Our target is a BadM/Rrf2 family transcriptional regulator from Methylophilus, or possibly one domain of it: MQLTRFSDLGLRLLMYLAVNEREAPPVTVAEVAQQFNIARNHLVKVSATLTKYGYIQSIRGRTGGIVLARAPDQIRIGDVVRLLEGSEQLIDCDALHCVLNPACGLKAALHHSLMVFYETLNTYTLTDVLKGKSTGSIQQIQRNYIRLAG

Our starting design is a 92-residue minibinder: GDKLAEKIEKVLDKAEDLMMKVVDKYEDDEDFDDFFDGFDLFADMNRDIKELIEEGGGKLSEEELIKRIEEFFEEFKRDLDELVEELEKRKS

Predicted complex (target, then binder):
Amino acid sequence: MQLTRFSDLGLRLLMYLAVNEREAPPVTVAEVAQQFNIARNHLVKVSATLTKYGYIQSIRGRTGGIVLARAPDQIRIGDVVRLLEGSEQLIDCDALHCVLNPACGLKAALHHSLMVFYETLNTYTLTDVLKGKSTGSIQQIQRNYIRLAG
Amino acid sequence: GDKLAEKIEKVLDKAEDLMMKVVDKYEDDEDFDDFFDGFDLFADMNRDIKELIEEGGGKLSEEELIKRIEEFFEEFKRDLDELVEELEKRKS
Repeated sequence: MQLTRFSDLGLRLLMYLAVNEREAPPVTVAEVAQQFNIARNHLVKVSATLTKYGYIQSIRGRTGGIVLARAPDQIRIGDVVRLLEGSEQLIDCDALHCVLNPACGLKAALHHSLMVFYETLNTYTLTDVLKGKSTGSIQQIQRNYIRLAG
Repeated sequence: GDKLAEKIEKVLDKAEDLMMKVVDKYEDDEDFDDFFDGFDLFADMNRDIKELIEEGGGKLSEEELIKRIEEFFEEFKRDLDELVEELEKRKS
């Protein structure tokens, strides 16, 4: 089982912002898209979703920029993934014309397992997942970006 | 209340849809990064709504808050149209 690309990008964006130490120039969606070699339109959509739900916010001004809207220790990983995945079901019996009759038992087991999955992820904050090599690696990427940009 | 929250969600969803149409249309334009203002326009409108709710929530009626949110959305639409006009001028 894999998280969607949407959820993966959202988590990476939050991690990128959480370890940022510089105040200027601000981190932009364009910077992150370039550094992770990802589609700009996909990252804009992820950013808009995270902005709507209060995980990130913009910096006013001509250059733009984004920052976290919540402290990293207040960002629960399970809540973020649940938001970005957008579904509380592993299967859609109505859309799939469920052929396993009776599928009610299977749907219930999968739903329970999905809830446990999100509950387990919610024992971790963004701070918790950044404890290790991830912080240093991301900060090096950010320093290289500033050096090369200019 | 619930009516205010529903209006905010609807406005943000509509604004996101409009923004993404522009972003998708110009994604292959090498100069588009200089005009990545589509997200900034959305983010600024979202911030304006948040500030309105935080500062005006105890002072303004729910109907007045909704009216101001609709005004922010109309301004967002106009600003987005101006961005598109500017991008089209570069192609001419």

The site centres on a target helix carrying R40, N41, V44, K45, S47, A48, T51 and K52, with V29 and I66 nearby and S58 and R60 off to one side. The binder meets it mainly with two helices, the first contributing E16, M19, M20 and V23, and the second F36, F39 and F42. Every structure here is computed, and every statement about binding is a prediction from a modelled interface, with nothing measured.

## Trial 1: F39Q and F42L

Predicted affinity for the F39Q, F42L variant goes down sharply. In the starting binder, F39 nestles among the target's V29, V44, S47, A48 and I66, while F42 lies against A48, T51 and K52. The variant has no reliable docked structure. Losing both rings probably strips the interface of its greasy centre, though we cannot divide the blame.

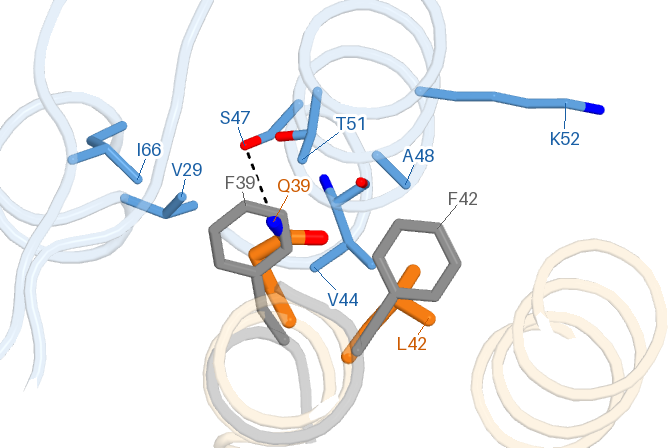
F39Q and F42L, with old side chains in gray, new ones in orange, and target residues including V29, V44, A48, T51 and K52 in blue. In every panel, a dashed line is a polar contact in that particular model; a bond that most other predictions lack is treated as absent in the text.

## Trial 2: E16P and F36M

In the presence of E16P and F36M, predicted binding appears greatly diminished. Binder E16 originally touches the target's A48 and forms a salt bridge with K52, and binder F36 covers the target's V29 and V44. No convincing complex emerges. Proline disrupts helices, which makes it the natural suspect, but neither edit is tested alone.

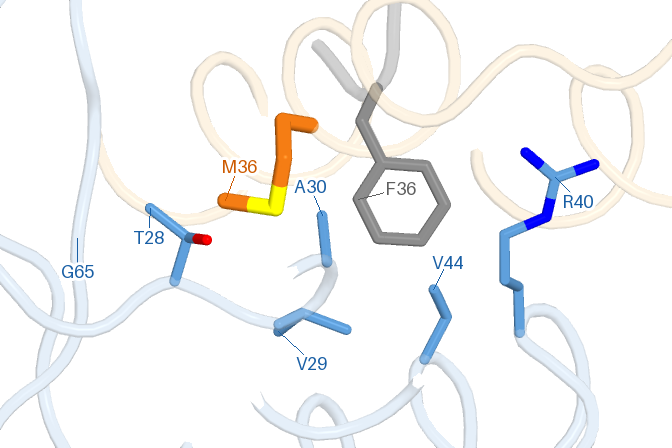
F36M near target V29, A30, R40 and V44, with the variant laid onto the earlier design's pose.

## Trial 3: M20W

Seemingly, the M20W variant's predicted affinity is far lower than that of the best design so far. The binder's methionine fits along the target's N41, V44 and K45, and with tryptophan the placement becomes uncertain. A slim, flexible chain can follow the side of a helix where a rigid double ring may find no room.

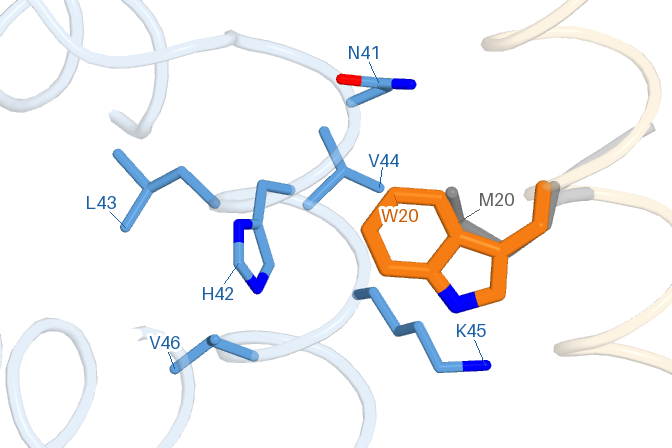
M20W near target N41, V44 and K45, with the variant superimposed on the earlier design's pose.

## Trial 4: F42Y and E51Y

After F42Y and E51Y, the binder is predicted to hold on much more loosely than the best design so far. Binder F42 rests against the target's A48, T51 and K52, whereas binder E51 only grazes the target's R60. The variant cannot be placed with confidence. A hydroxyl on the more engaged residue, 42, may be hard to accommodate, although E51Y could contribute too.

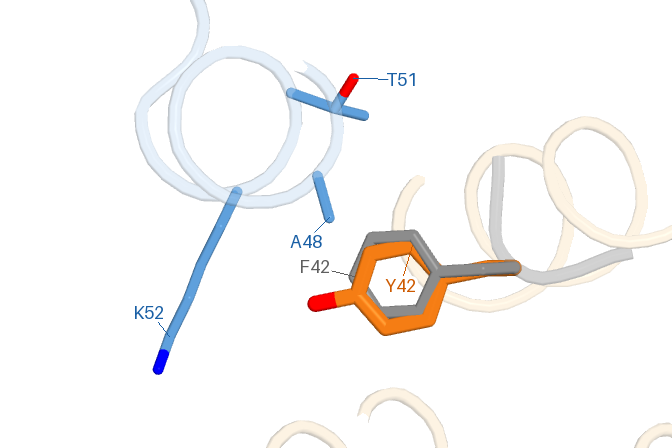
F42Y beside target A48, T51 and K52.

## Trial 5: F39Y

In this binder, F39Y does not appreciably alter predicted binding. The ring keeps the target's V29, S47, A48 and I66, gives up V44, and gains a hydrogen bond to T51. Binder E16 also picks up a hydrogen bond to target T49. So there is room for a hydroxyl, but new hydrogen bonds need not bring a net gain. We keep the starting design.

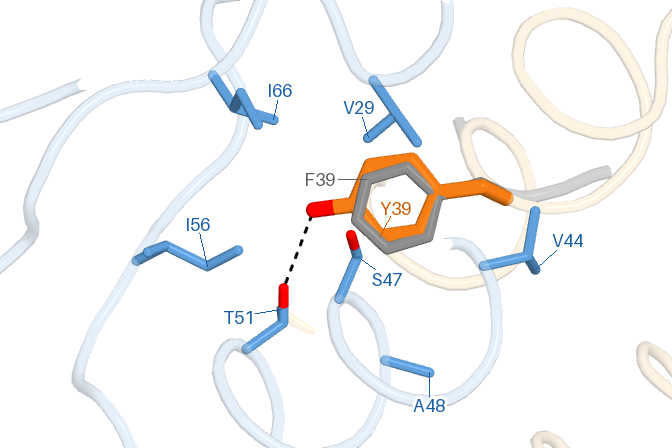
F39Y among target V29, V44, S47, A48, T51 and I66.

## Trial 6: E16F and F36I

Predicted affinity for the E16F, F36I variant goes up. Binder position 16 trades its salt bridge with target K52 for a ring spread over A48, T49 and K52. The smaller binder I36 keeps target V29 but lets go of V44.

Elsewhere, the binder's V23 and D24 engage target K45, while its L12 leaves target K52, and its E27 and N46 lose hydrogen bonds. Covering a small alanine and a lysine's hydrocarbon stem may be worth more than an exposed charge pair, but we cannot separate the edits. Both go forward in the best design so far.

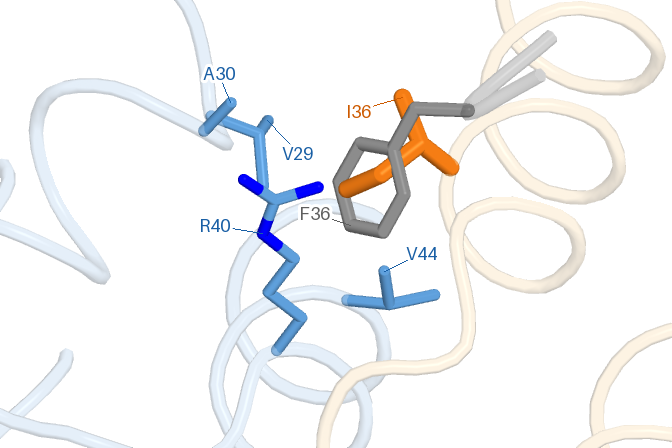
F36I with target V29, A30, R40 and V44.

## Trial 7: E27Y

In the presence of E27Y, computed binding appears severely diminished. In the best design so far, this binder loop glutamate forms a salt bridge with the target's K45. With tyrosine, no dependable binding arrangement is found. The lost charge, the added bulk, or both could be responsible.

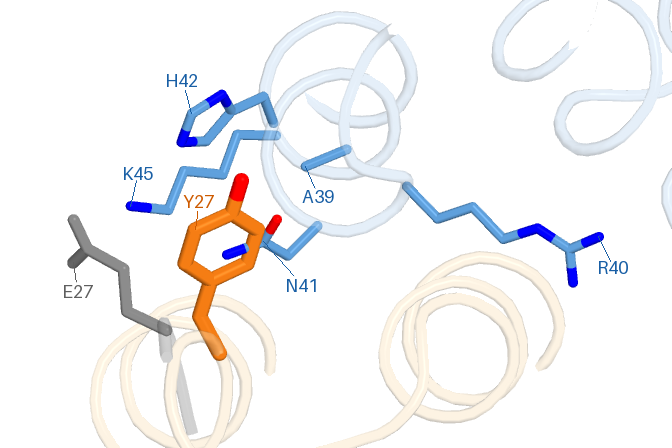
E27Y near target R40, N41 and K45, with the variant laid onto the earlier design's pose.

## Trial 8: F39L

Seemingly, the F39L variant's predicted affinity is much lower than that of the best design so far. The model no longer settles on a complex. Leucine is still hydrophobic, so greasiness alone seems insufficient. Since tyrosine is tolerated in trial 5, the target's pocket between V29, V44, S47, A48 and I66 probably needs a ring's reach and flat shape.

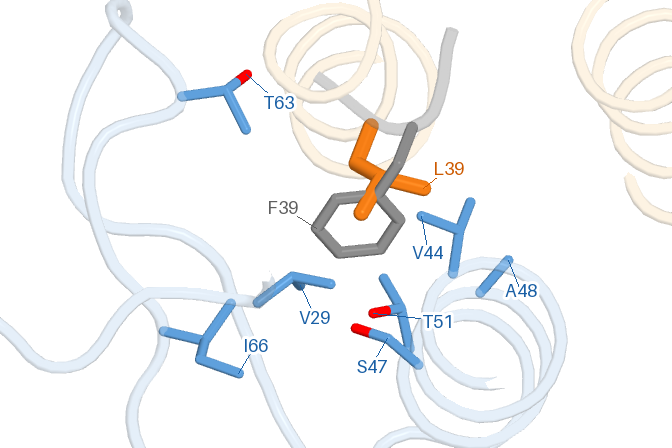
F39L amid target V29, V44, S47, A48 and I66.

## Trial 9: F39Y and D44Y

After F39Y and D44Y, the modelled binder holds on far more loosely than the best design so far. Binder Y39 keeps the phenylalanine's contacts and adds a hydrogen bond to target T51. Binder Y44 presses against target S58, which the aspartate only brushes. Meanwhile, binder R47 loses a hydrogen bond to S58 and its packing against target R60.

The new ring at 44 may be crowding out that arginine. Trial 5 also points suspicion toward D44Y, though F39Y is tested there in an earlier design.

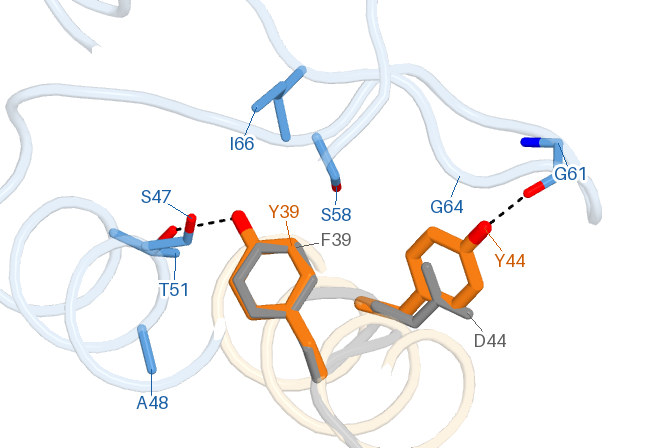
F39Y and D44Y with target residues including A48, T51, S58 and I66.

## Trial 10: E51I

In this binder, E51I leaves predicted binding essentially unaltered. By now binder E51 has a salt bridge with target R60, and isoleucine keeps only a glancing contact. This charge pair seems dispensable, perhaps because it sits at the interface's edge. The edit is not kept.

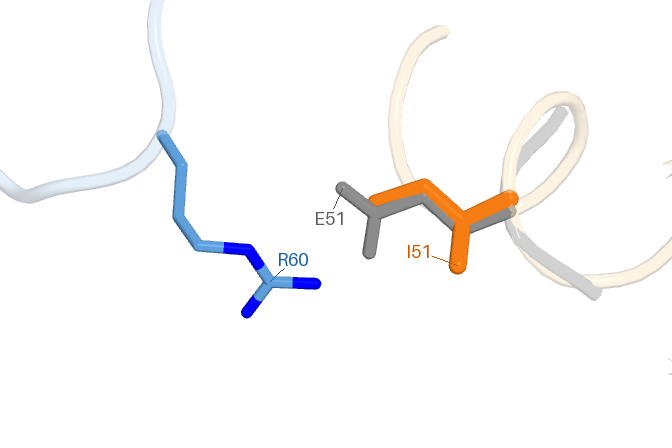
E51I beside target R60.

## Trial 11: M19N and E51I

Predicted affinity for the M19N, E51I variant drops steeply, and its docking becomes unreliable. We have just seen E51I do little alone in this same design, which implicates M19N. Binder M19 only skims the target's A48, so its contacts hardly explain the loss. Asparagine, polar and a poor helix former, may unsettle the binder itself.

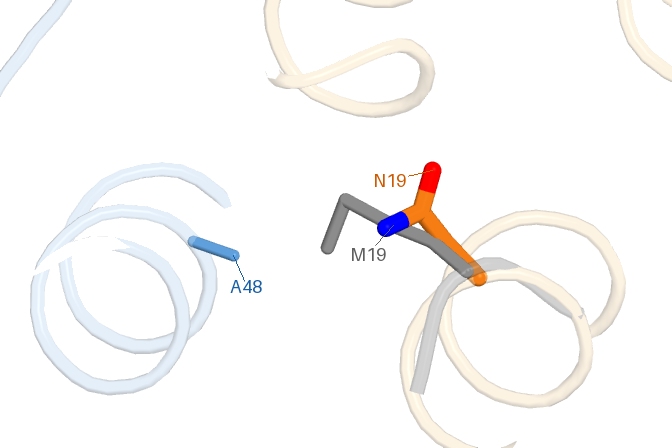
M19N next to target A48.

## Trial 12: F16L, E27K and E30S

In the presence of F16L, E27K and E30S, predicted binding appears strongly diminished. Beforehand, binder F16 covers the target's A48, T49 and K52, binder E27 pairs with target K45, and binder E30 has no lasting contact. Afterwards, we have no trustworthy complex to inspect. A lysine facing K45 would turn attraction into repulsion, a plausible cause that this combination cannot establish.

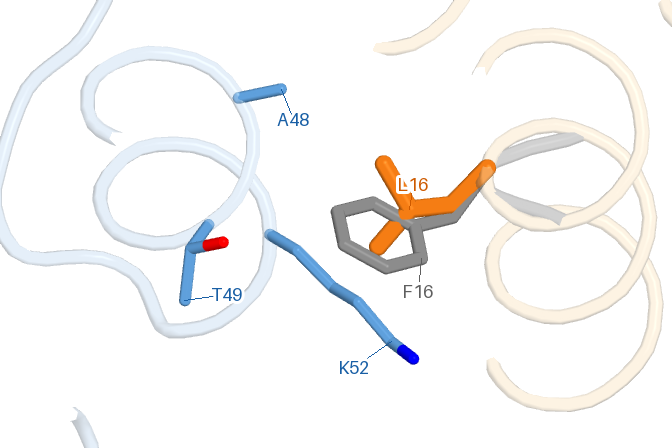
F16L near target A48, T49 and K52, with the variant overlaid on the earlier design's pose.

## Trial 13: M20F and F42S

Seemingly, the M20F, F42S variant's computed affinity falls far below that of the best design so far. Binder M20 leans on target K45, and binder F42 on the target's A48, T51 and K52. The variant's position is unresolved. Either edit could do this: another ring at 20 recalls trial 3, while serine at 42 removes a broad hydrophobic surface.

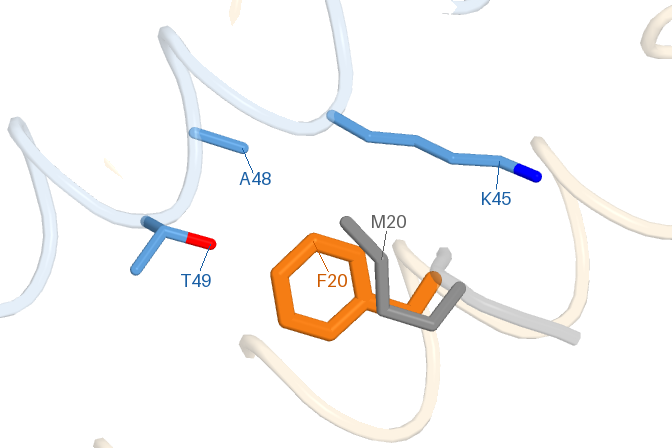
M20F with target K45, A48 and T49.

## Trial 14: D44E

After D44E, the binder is predicted to hold on more tightly than the best design so far. Its aspartate just reaches target S58, and the longer glutamate lightly touches both S58 and R60. Bringing a negative charge nearer that arginine may help, but such faint contacts explain little. We carry D44E forward.

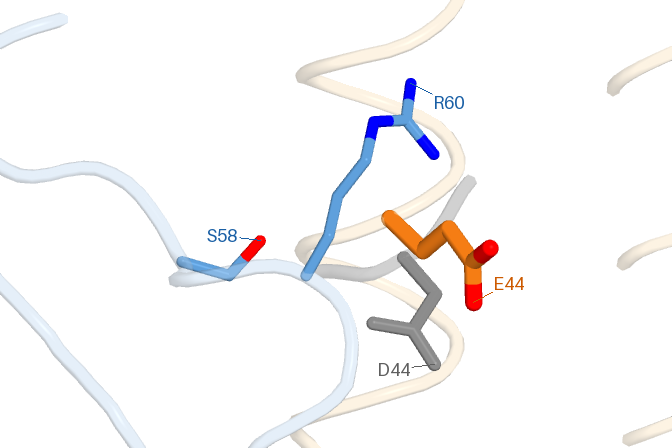
D44E beside target S58 and R60.

## Trial 15: M19F, K25R and F32M

In this binder, M19F, K25R and F32M together boost predicted binding. Binder position 19 extends its coverage from target A48 to V44 as well. Position 25 makes no sustained target contact before or after, and position 32 goes from resting on target R40 to scarcely meeting it.

The binder's V23 also gains target V44, and its E30 forms backbone-to-backbone hydrogen bonds with the target's R40 and N41. Fuller hydrophobic cover and a better seated loop could both matter, with no single edit isolated. All three enter the best design so far.

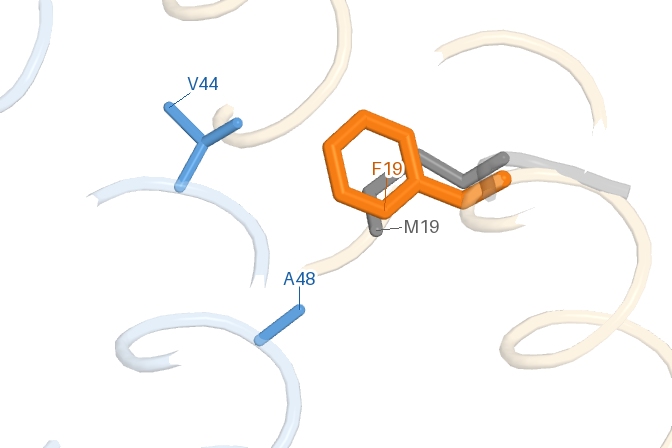
M19F against target V44 and A48.

## Trial 16: F16Y, E30L and F39T

Predicted affinity for the F16Y, E30L, F39T variant goes down heavily, and no credible complex remains. The edits disturb binder F16 over target A48, T49 and K52, binder E30 beside target A39, R40 and N41, and binder F39 in the central pocket. If leucine cannot fill that pocket, the smaller threonine probably cannot either, so we learn little about the other edits.

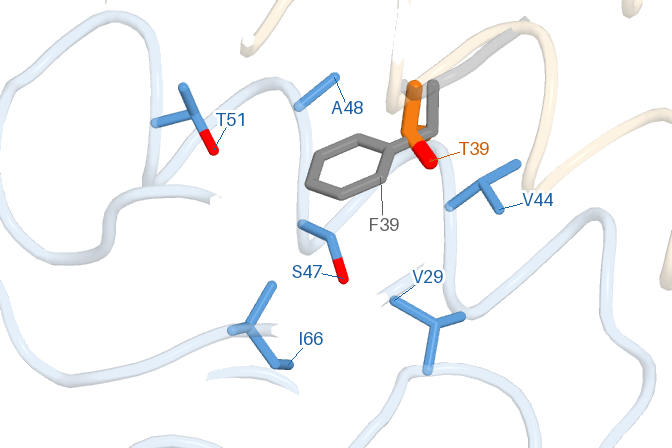
F39T among target V29, V44, S47, A48 and I66, with the variant laid onto the earlier design's pose.

## Trial 17: F16L and E27D

In the presence of F16L and E27D, predicted binding appears largely unaffected. Binder L16 covers the target's A48, T49 and K52 just as phenylalanine does, and binder L12 regains K52. At binder position 27, a backbone hydrogen bond to target N41 fades to a slight touch.

Position 16 therefore seems not to need a ring. That shifts suspicion in trial 12 toward the loop edits, although the design has changed since. Neither edit is retained.

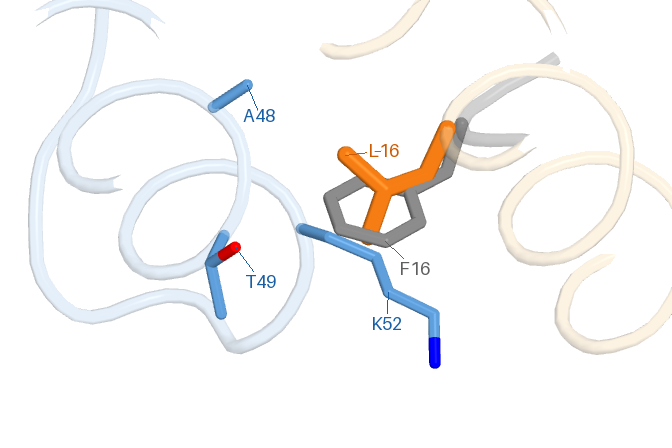
F16L against target A48, T49 and K52.

## Trial 18: E27D, D31P and R47Q

Seemingly, the E27D, D31P, R47Q variant's predicted affinity is lower than that of the best design so far. Binder D27 still hydrogen-bonds to target N41. But binder D31 has been touching target A39 and gripping R40 with hydrogen bonds and a salt bridge, and proline keeps none of this. The backbone bonds of binder E30 disappear too.

Binder Q47 stays against target R60 and removes a clash of like charges, yet loses the hydrogen bonds to target S58. Either the loosened loop or those lost bonds could explain the decline, and we keep none of these edits.

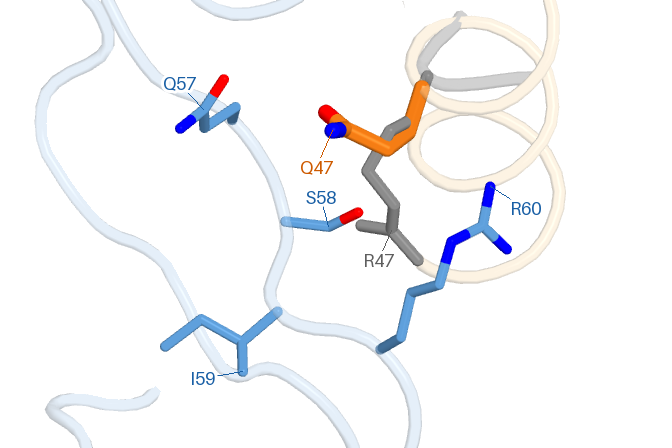
R47Q with target Q57, S58, I59 and R60.

## What this target wants

The overall best design comes from trial 15 and carries E16F, M19F, K25R, F32M, F36I and D44E. It has a confidently modelled interface and is predicted to bind far better than the start.

Its sequence is: GDKLAEKIEKVLDKAFDLFMKVVDRYEDDEDMDDFIDGFDLFAEMNRDIKELIEEGGGKLSEEELIKRIEEFFEEFKRDLDELVEELEKRKS

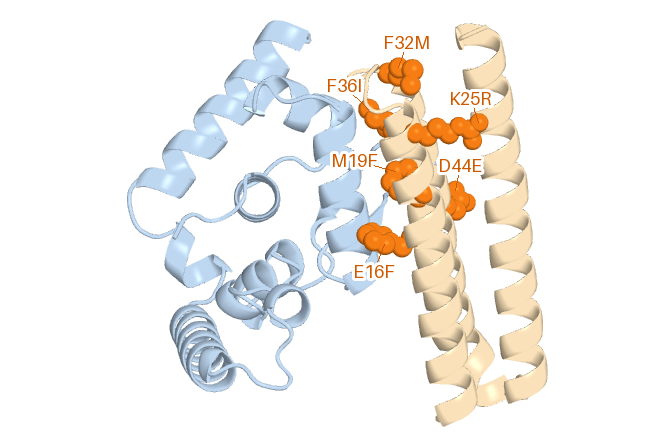
The whole final complex, with the target pale blue, the binder pale orange, and side chains that differ from the start as orange spheres.

The predictions favor a hydrophobic centre that covers the target's V29, V44, A48 and I66. The clearest requirement is an aromatic ring at binder position 39. Phenylalanine at 42 is worth keeping, though it is never edited alone. Binder position 16 takes phenylalanine or leucine, 19 suits a large hydrophobic side chain, 20 favors flexible methionine, and 36 accommodates isoleucine.

Around that centre, the modelled interface sets acidic binder residues against basic target ones: D13 with K52, D24 with K45, and D31 and D33 with R40. The binder's loop lies backbone to backbone with target R40 and N41. On the other flank, the predictions favor glutamate at binder position 44 and keeping R47 bonded to target S58, while the salt bridge from binder E51 looks optional.

They argue against shrinking binder residue 39, putting bulky rings at 20 or 27 and probably 44, or placing asparagine at 19. More tentatively, they discourage proline in the contact helix or loop, and a positive charge facing the target's K45.